Designing a minibinder for a Ralstonia LprI-like protein

Target sequence: MRRKLKLLIPLLMCASLTYAADRASCAREESTDRIVACIEAGTYDPCDWGGGPHSFSAAQCGRVSLEIADRTLRATIQRVAQRLRQGNRVATLADFERTQQQWATFRKNYCRFVAGLDPDGSAGNWQVLTSDACEVRLIKARNAELEILIDADY

Starting binder, 65 residues: SREERRKREMREFVEEMKDWLDAVGSEKARAIKRILDDPEVLRALEEDPRLWLLFLNAFFEKMRN

In silico complex, binder last:
């Protein structure tokens, strides 16, 4: 192992250059929350990490995408709820919350069903990828639907 | 066969997972890697796709924060 002082100086400079060059390497962050924060700070394609469709990096991409979609939907749900509260629409707000709860249950059940369509039992990691992709699709569709309600100015 | 393909894909997935855990290098990442380095654990996960799915879900929950 090299222990010379002159290696410490180049390593510090390399670390700085590596940090700037590694903005695309958000996948190396130690948690999903940190990966998402890294992506939101930059202009990276969140799934431009490489790897095949059944790879670990594809699974990480799916989980990051799910977290981002879920955060977006939660924010949109709060915007709808806030508008109903400001309008004193108490019964309508309760109906909205109930329908969102019913939808969330449907999402989980449907995506578990979709993931279960693989008949060969070889798909442990494949089932995770399929289920996460299914949930992202449903979350994005639901978010778009709720945005229509907001734009309609209820 | 389908079973041989599944086991090969799982082993490749686990090798990539270990490479990522090494790159992260945190105490949590090292603890999880030690679990995946255990051949008895790998055999159990390989032979039981339901257990493998549970492990993956638990892993992603653990790494959420």
């Amino acid at each position: 192992m090299r222990r010379k002082l002159k290696l410490l100086i180049p390593l510090l400079m390399c670390a700085s250059l590596t940090y700037a060059a590694d903005r695309a390497s958000c996948a190396r962050e130690e948690s999903t929350d940190r990966i998402v924060a890294c992506i939101e700070a930059g202009t990276y394609d969140p799934c431009d990490w490489g790897g095949g469709p059944h790879s670990f990096s594809a699974a990480q991409c799916g989980r990051v995408s799910l977290e981002i979609a879920d955060r977006t939907l939660r924010a949109t749900i709060q915007r709808v709820a806030q508008r109903l509260r400001q309008g004193n629409r108490v019964a309508t707000l309760a109906d909205f919350e109930r329908t969102q709860q019913q939808w969330a249950t449907f999402r989980k059940n449907y995506c578990r069903f979709v993931a279960g369509l693989d008949p060969d039992g070889s798909a442990g990691n494949w089932q995770v990828l399929t289920s996460d992709a299914c949930e992202v699709r449903l979350i994005k569709a639901r978010n778009a639907e709720l945005e229509i309600l907001i734009d309609a100015d209820y | 066969s389908r079973e041989e393909r599944r086991k090969r894909e799982m082993r490749e997935f686990v090798e990539e997972m270990k490479d990522w855990l090494d790159a992260v290098g945190s105490e949590k990442a090292r603890a999880i890697k030690r679990i995946l380095d255990d051949p008895e654990v790998l055999r159990a996960l390989e032979e039981d796709p339901r257990l493998w799915l549970l492990f993956l879900n638990a892993f992603f929950e653990k790494m959420r924060n």

The target is a lysozyme inhibitor LprI-like N-terminal domain-containing protein from Ralstonia, possibly one domain of it. The binder meets it through its first and fourth helices. The target site includes a nonpolar patch of Phe56, Ala59 and Val128, the charged Arg63, Glu67 and Asp120, and a stretch from Ala27 to Asp33.

All structures and binding effects here are computed, and none has been measured. Each candidate is made from, and compared with, the best design so far, called the template.

1. Problem: Do R2H, F60Y and N65Y make the binder stick better? Solution: No, predicted binding is far worse. In the template, binder Phe60 rests against target Phe56, Ala59, Gln60 and Arg63, Arg2 meets target Asp120, and Asn65 hardly participates. The candidate cannot be placed reliably. An added hydroxyl may suit position 60 poorly, but the changes are not tested separately.

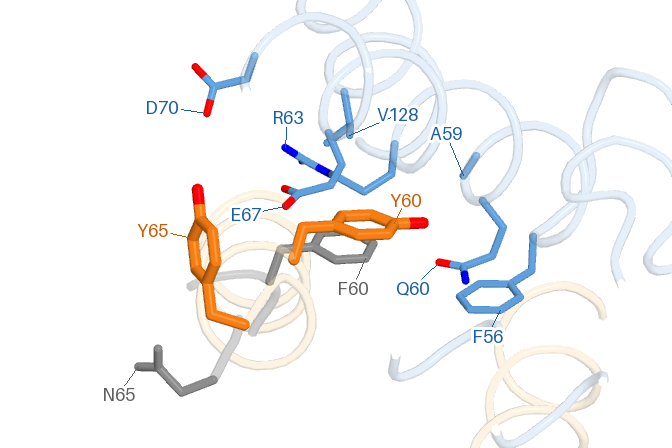
F60Y and N65Y near target Phe56, Ala59 and Arg63, with old side chains gray, new ones orange and target residues blue. In every panel, a dashed line is a polar contact in that particular model; the text counts only contacts that most of the models share.

2. Problem: Where does the R50E, L53Y, N65R candidate stand relative to the template? Solution: Ahead in predicted binding. These binder positions previously made little or no contact. Now Glu50 forms a salt bridge with target Arg112, Arg65 pairs with target Asp33, and Tyr53 lies against target Arg112, Gln127 and Val128. Matched charges and a broader ring plausibly both help. All three changes enter the template.

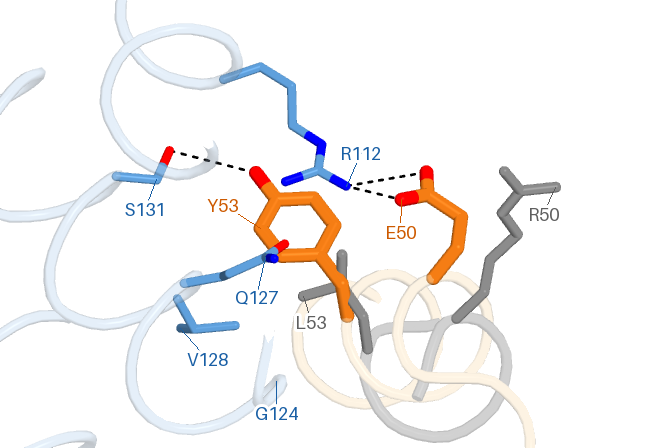
L53Y and R50E beside target Arg112, Gln127 and Val128.

3. Problem: Do Y53W and F60M leave binding intact? Solution: No, they are predicted to impair it severely. Binder Trp53 keeps the tyrosine's partners and adds target Ser131, but Met60 loses target Phe56, Gln60 and Val128. Binder Arg6 also leaves target Ala123, and Asn57 loses its hydrogen bond to target Arg63. Flexible methionine probably covers the patch less well than a flat ring.

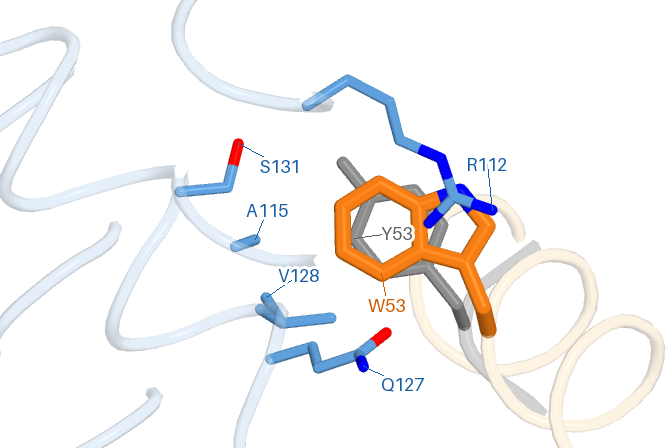
Y53W with target Arg112, Gln127, Val128 and Ser131.

4. Problem: Do F13Q and M17L affect how the binder binds? Solution: They seem to: modelled binding weakens greatly. Binder Phe13 ordinarily contacts target Ser55, Phe56, Ala59 and Asn125, with Met17 also against that Phe56. No dependable arrangement emerges for the candidate. Polar glutamine likely replaces the ring poorly, though branched leucine may contribute.

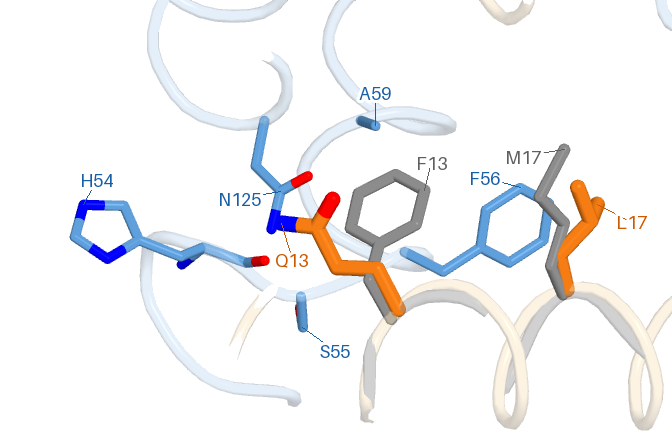
F13Q and M17L laid onto the template's pose, near target Ser55, Phe56 and Asn125.

5. Problem: Do W20Y, Y53R and N57R strengthen the binder's hold? Solution: No, predicted binding is worse. Binder Tyr20 still meets target Phe56 and Gln60, but hydrogen-bonds to the target backbone at Glu29 instead of Ala27. Arg53 loses target Arg112 and Val128, while Arg57 trades the bond to target Arg63 for contact with Val128. Positive charges may be unwelcome near those target arginines.

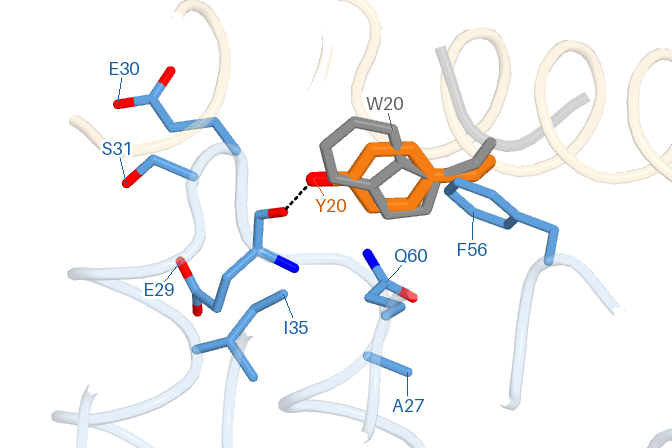
W20Y among target Ala27, Glu29, Phe56 and Gln60.

6. Problem: How does the E9D, N57Q, R64S candidate compare with the template? Solution: It falls behind in predicted binding. Binder Arg64 had a salt bridge to target Glu67 and a backbone hydrogen bond with target Asp33, and Ser64 keeps neither. Asp9 loses target Trp126, and Gln57 no longer bonds to target Arg63. Any of these losses could matter.

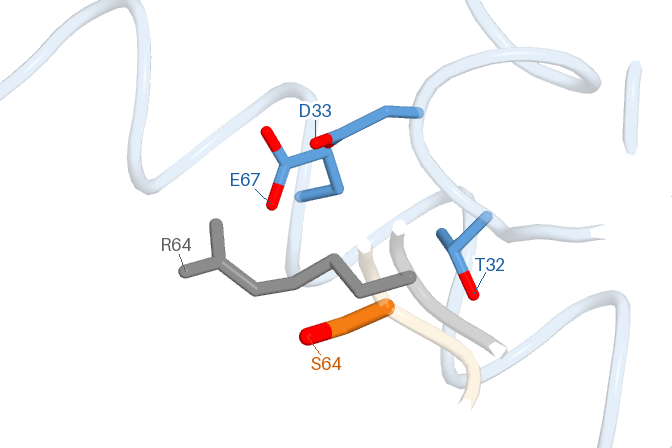
R64S beside target Thr32, Asp33 and Glu67.

7. Problem: Does binding hold up under E16D, F60Q and R64M? Solution: No, it is predicted to suffer badly, and the binder's placement is uncertain. The changes shorten binder Glu16, which bonds to the backbone of target Phe56, remove the ring at 60, and erase the charge facing target Glu67. Their separate costs are unknown.

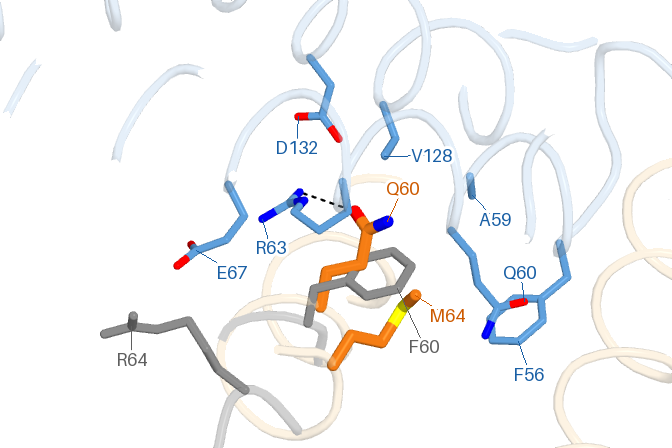
F60Q and R64M with target Phe56, Arg63 and Glu67.

8. Problem: Do E50T and F59Y influence binding? Solution: Apparently: computed binding weakens sharply, with no trustworthy pose. Threonine cannot reproduce binder Glu50's salt bridge to target Arg112, and tyrosine adds a polar group to a ring that leans on target Phe56. Either could be responsible.

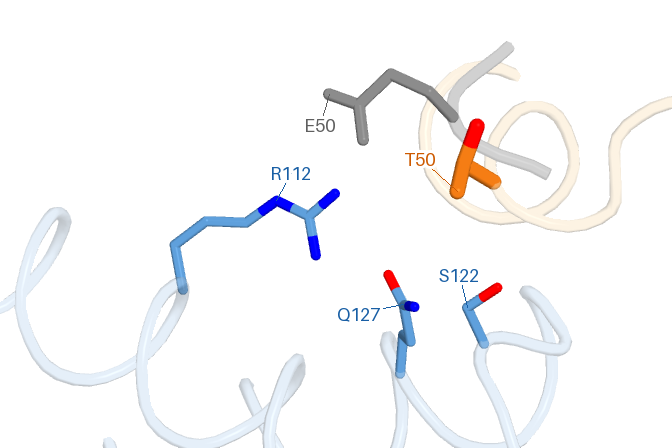
E50T laid onto the template's pose, near target Arg112, Ser122 and Gln127.

9. Problem: Do M17V and R64S make the binder stick better? Solution: No, predicted binding is much worse. Binder Val17 still touches target Phe56 and Met63 gains target Glu30, but Ser64 gives up the bonds to target Asp33 and Glu67. The drop exceeds candidate 6's, suggesting that the shorter valine also costs something, although the accompanying changes differ.

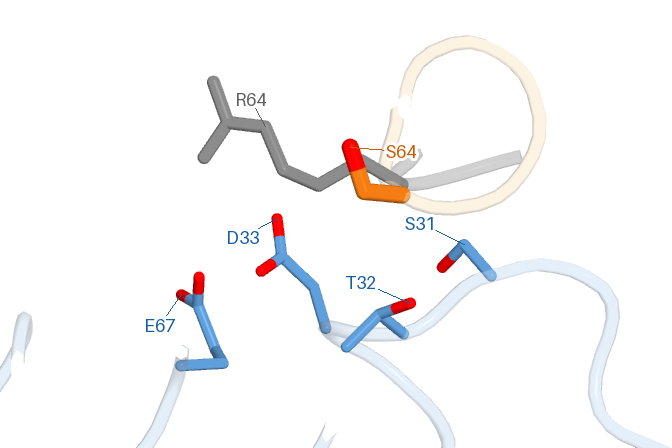
R64S near target Ser31, Thr32, Asp33 and Glu67.

10. Problem: Where do R2Y and F59W put the binder relative to the template? Solution: Far behind, by prediction. Binder Tyr2 replaces a salt bridge to target Asp120 with simple contact and a hydrogen bond to target Ser122. Trp59 only grazes target Phe56. The binder shifts, gaining some contacts but losing the hydrogen bonds of its Asn57 and Arg64. The larger ring may not fit the original seating.

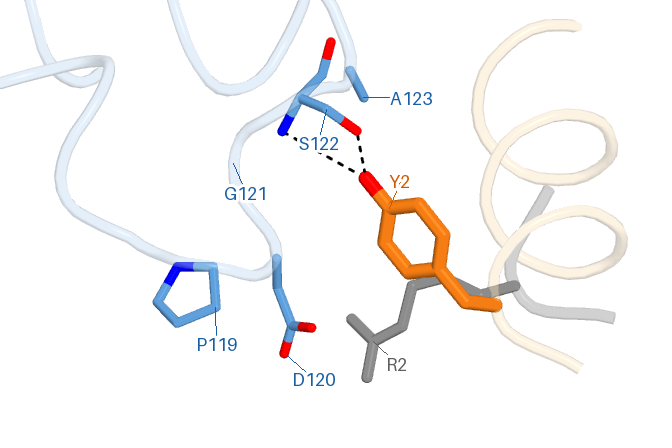
R2Y beside target Asp120, Gly121 and Ser122.

11. Problem: Do E9R, Y53E and F60E leave binding intact? Solution: No, modelled binding is heavily impaired, and no convincing complex forms. Binder Tyr53 and Phe60 both cover target Val128 in the template. Glutamate is costly to bury, which probably outweighs any attraction to nearby target arginines. The charge reversal at 9 may add to the loss.

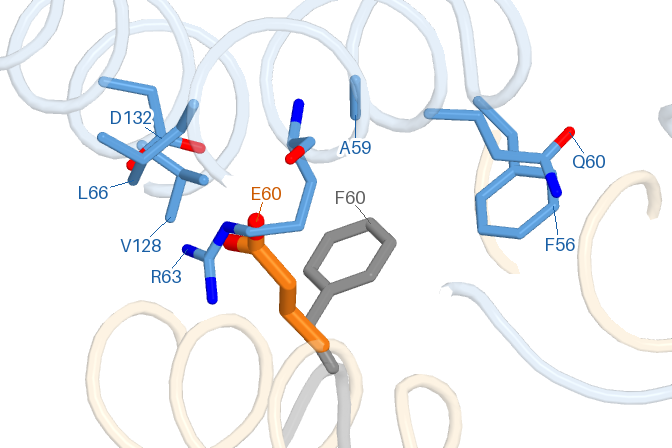
F60E laid onto the template's pose, among target Phe56, Arg63 and Val128.

12. Problem: Do R2Y, E9T and R64N affect binding? Solution: They seem to: predicted binding weakens. In a shifted pose, binder Tyr2 hydrogen-bonds to the backbone of target Gly121 and Ser122, Thr9 meets target His54, and Asn64 meets target Thr32. These contacts apparently do not repay the lost salt bridges to target Asp120 and Glu67.

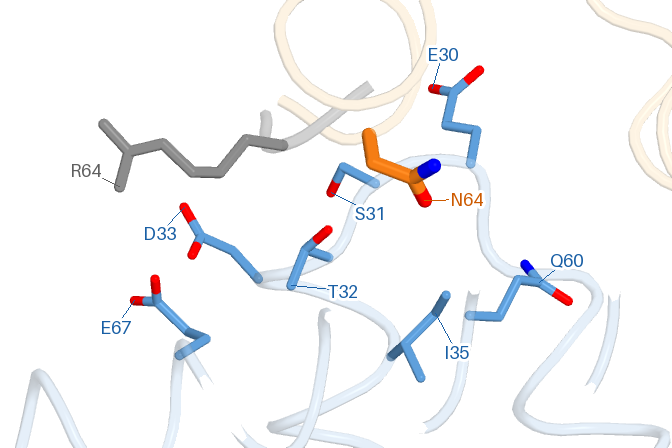
R64N with target Thr32, Asp33 and Glu67.

13. Problem: Do L56E and N57Y improve binding? Solution: No, it is predicted to be far worse. Binder Leu56 lay against target Asn125 and Val128, while Glu56 keeps only the valine. Tyr57 loses the hydrogen bond to target Arg63, and binder Phe13 leaves target Asn125. Charge on a nonpolar surface is a plausible penalty, despite gains such as a salt bridge from binder Glu61 to target Arg63.

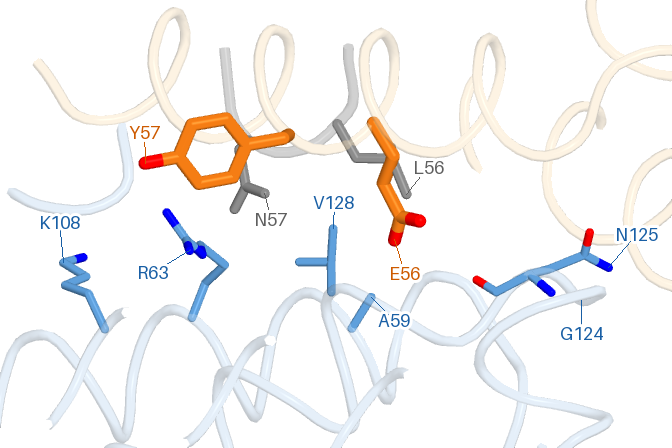
L56E and N57Y near target Arg63, Asn125 and Val128.

14. Problem: Where does the A44R, W52F candidate stand? Solution: Ahead of the template in predicted binding. Binder Phe52 stays on target Gly124 and rests against Asn125, to which tryptophan had hydrogen-bonded. Binder Glu9 gains target His54, while Arg44 makes no lasting contact. The smaller ring may sit more comfortably, but the contacts do not clearly explain the gain. Both changes enter the template.

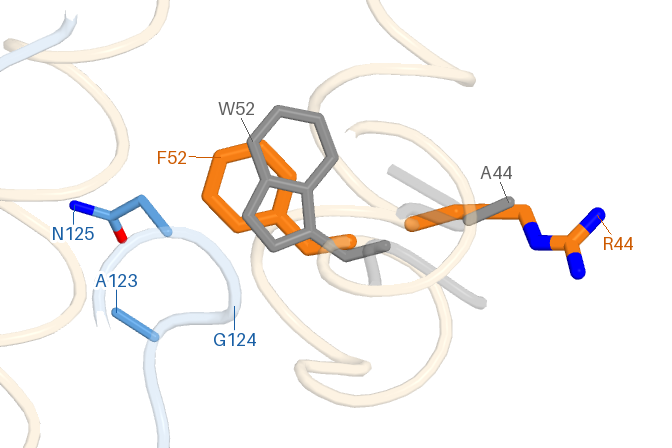
W52F and A44R, with target Ala123, Gly124 and Asn125.

15. Problem: Is binding preserved with R6Y, W20Y and R64S? Solution: No, computed binding falls steeply. Binder Tyr6 merely brushes target Ser122, where arginine rested. Tyr20 keeps target Phe56 and Gln60 but lacks tryptophan's bond to the Ala27 backbone, and Ser64 again loses its bonds to target Asp33 and Glu67. The missing polar anchors are a likely cause.

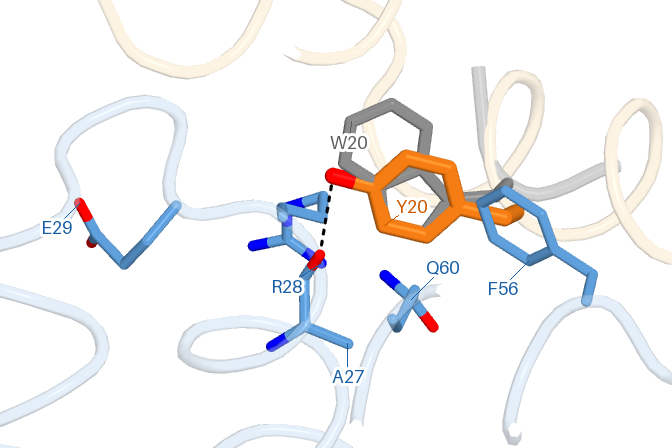
W20Y beside target Ala27, Phe56 and Gln60.

16. Problem: Do A23Q and M63Q alter binding? Solution: They appear to: predicted binding weakens greatly. Binder position 23 still just skims target Arg28, but Gln63 loses Met63's backbone bond with target Thr32. Binder Phe13, Phe52 and Phe60 each shed some contact, despite gains elsewhere. Since glutamine has the same backbone, methionine's side chain may help position the helix end.

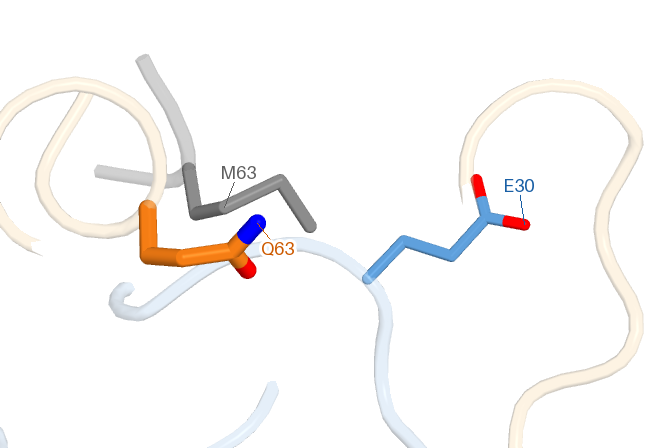
M63Q with target Glu30.

17. Problem: Do E16R and F59I make the binder stick better? Solution: No, predicted binding is far worse, with no reliable placement. Binder Glu16 hydrogen-bonds to the target backbone at Phe56 and Ser57 and to the Ser57 side chain. Arginine, a donor, probably cannot fill an acceptor's role. Ile59 also removes a ring from beside target Phe56.

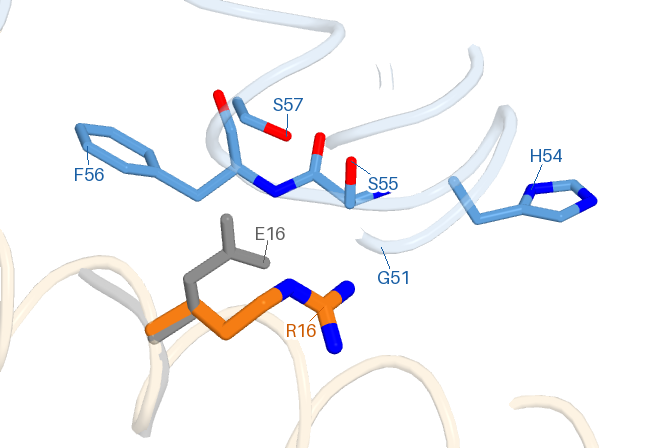
E16R laid onto the template's pose, near target Ser55, Phe56 and Ser57.

The best design is candidate 14, carrying A44R, R50E, W52F, L53Y and N65R. It is predicted to bind far better than the start, with a confidently modelled interface.

Final sequence: SREERRKREMREFVEEMKDWLDAVGSEKARAIKRILDDPEVLRRLEEDPELFYLFLNAFFEKMRR

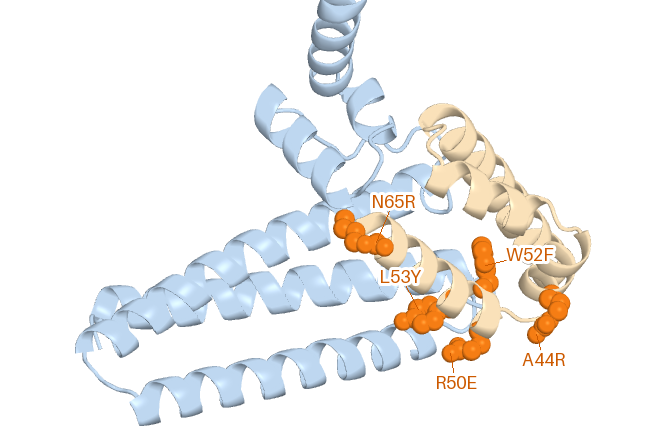
The final complex, with the target pale blue, the binder pale orange and side chains that differ from the start as orange spheres.

What does this target want from a binder? The predictions favor nonpolar side chains around target Phe56, supplied by binder Phe13, Met17, Trp20, Phe59 and Phe60. Binder Phe52, Tyr53 and Leu56 extend that cover across target Gly124, Asn125, Gln127 and Val128.

Around this core, they favor hydrogen bonds from binder Glu16 to target Phe56 and Ser57, Trp20 to target Ala27, Asn57 to target Arg63, and the Met63 backbone to target Thr32. They also favor binder arginines at 2 and 64, facing target Asp120 and Glu67. Binder Glu50 and Arg65 arrive with a predicted gain, but their salt bridges are not evident in the final interface, so their role is less certain.

The predictions disfavor candidates that put polar or charged groups into the nonpolar core, replace binder Phe59 or Phe60, or give up Glu16, Asn57 or Arg64. Every candidate combines changes, so each single-position preference remains an inference.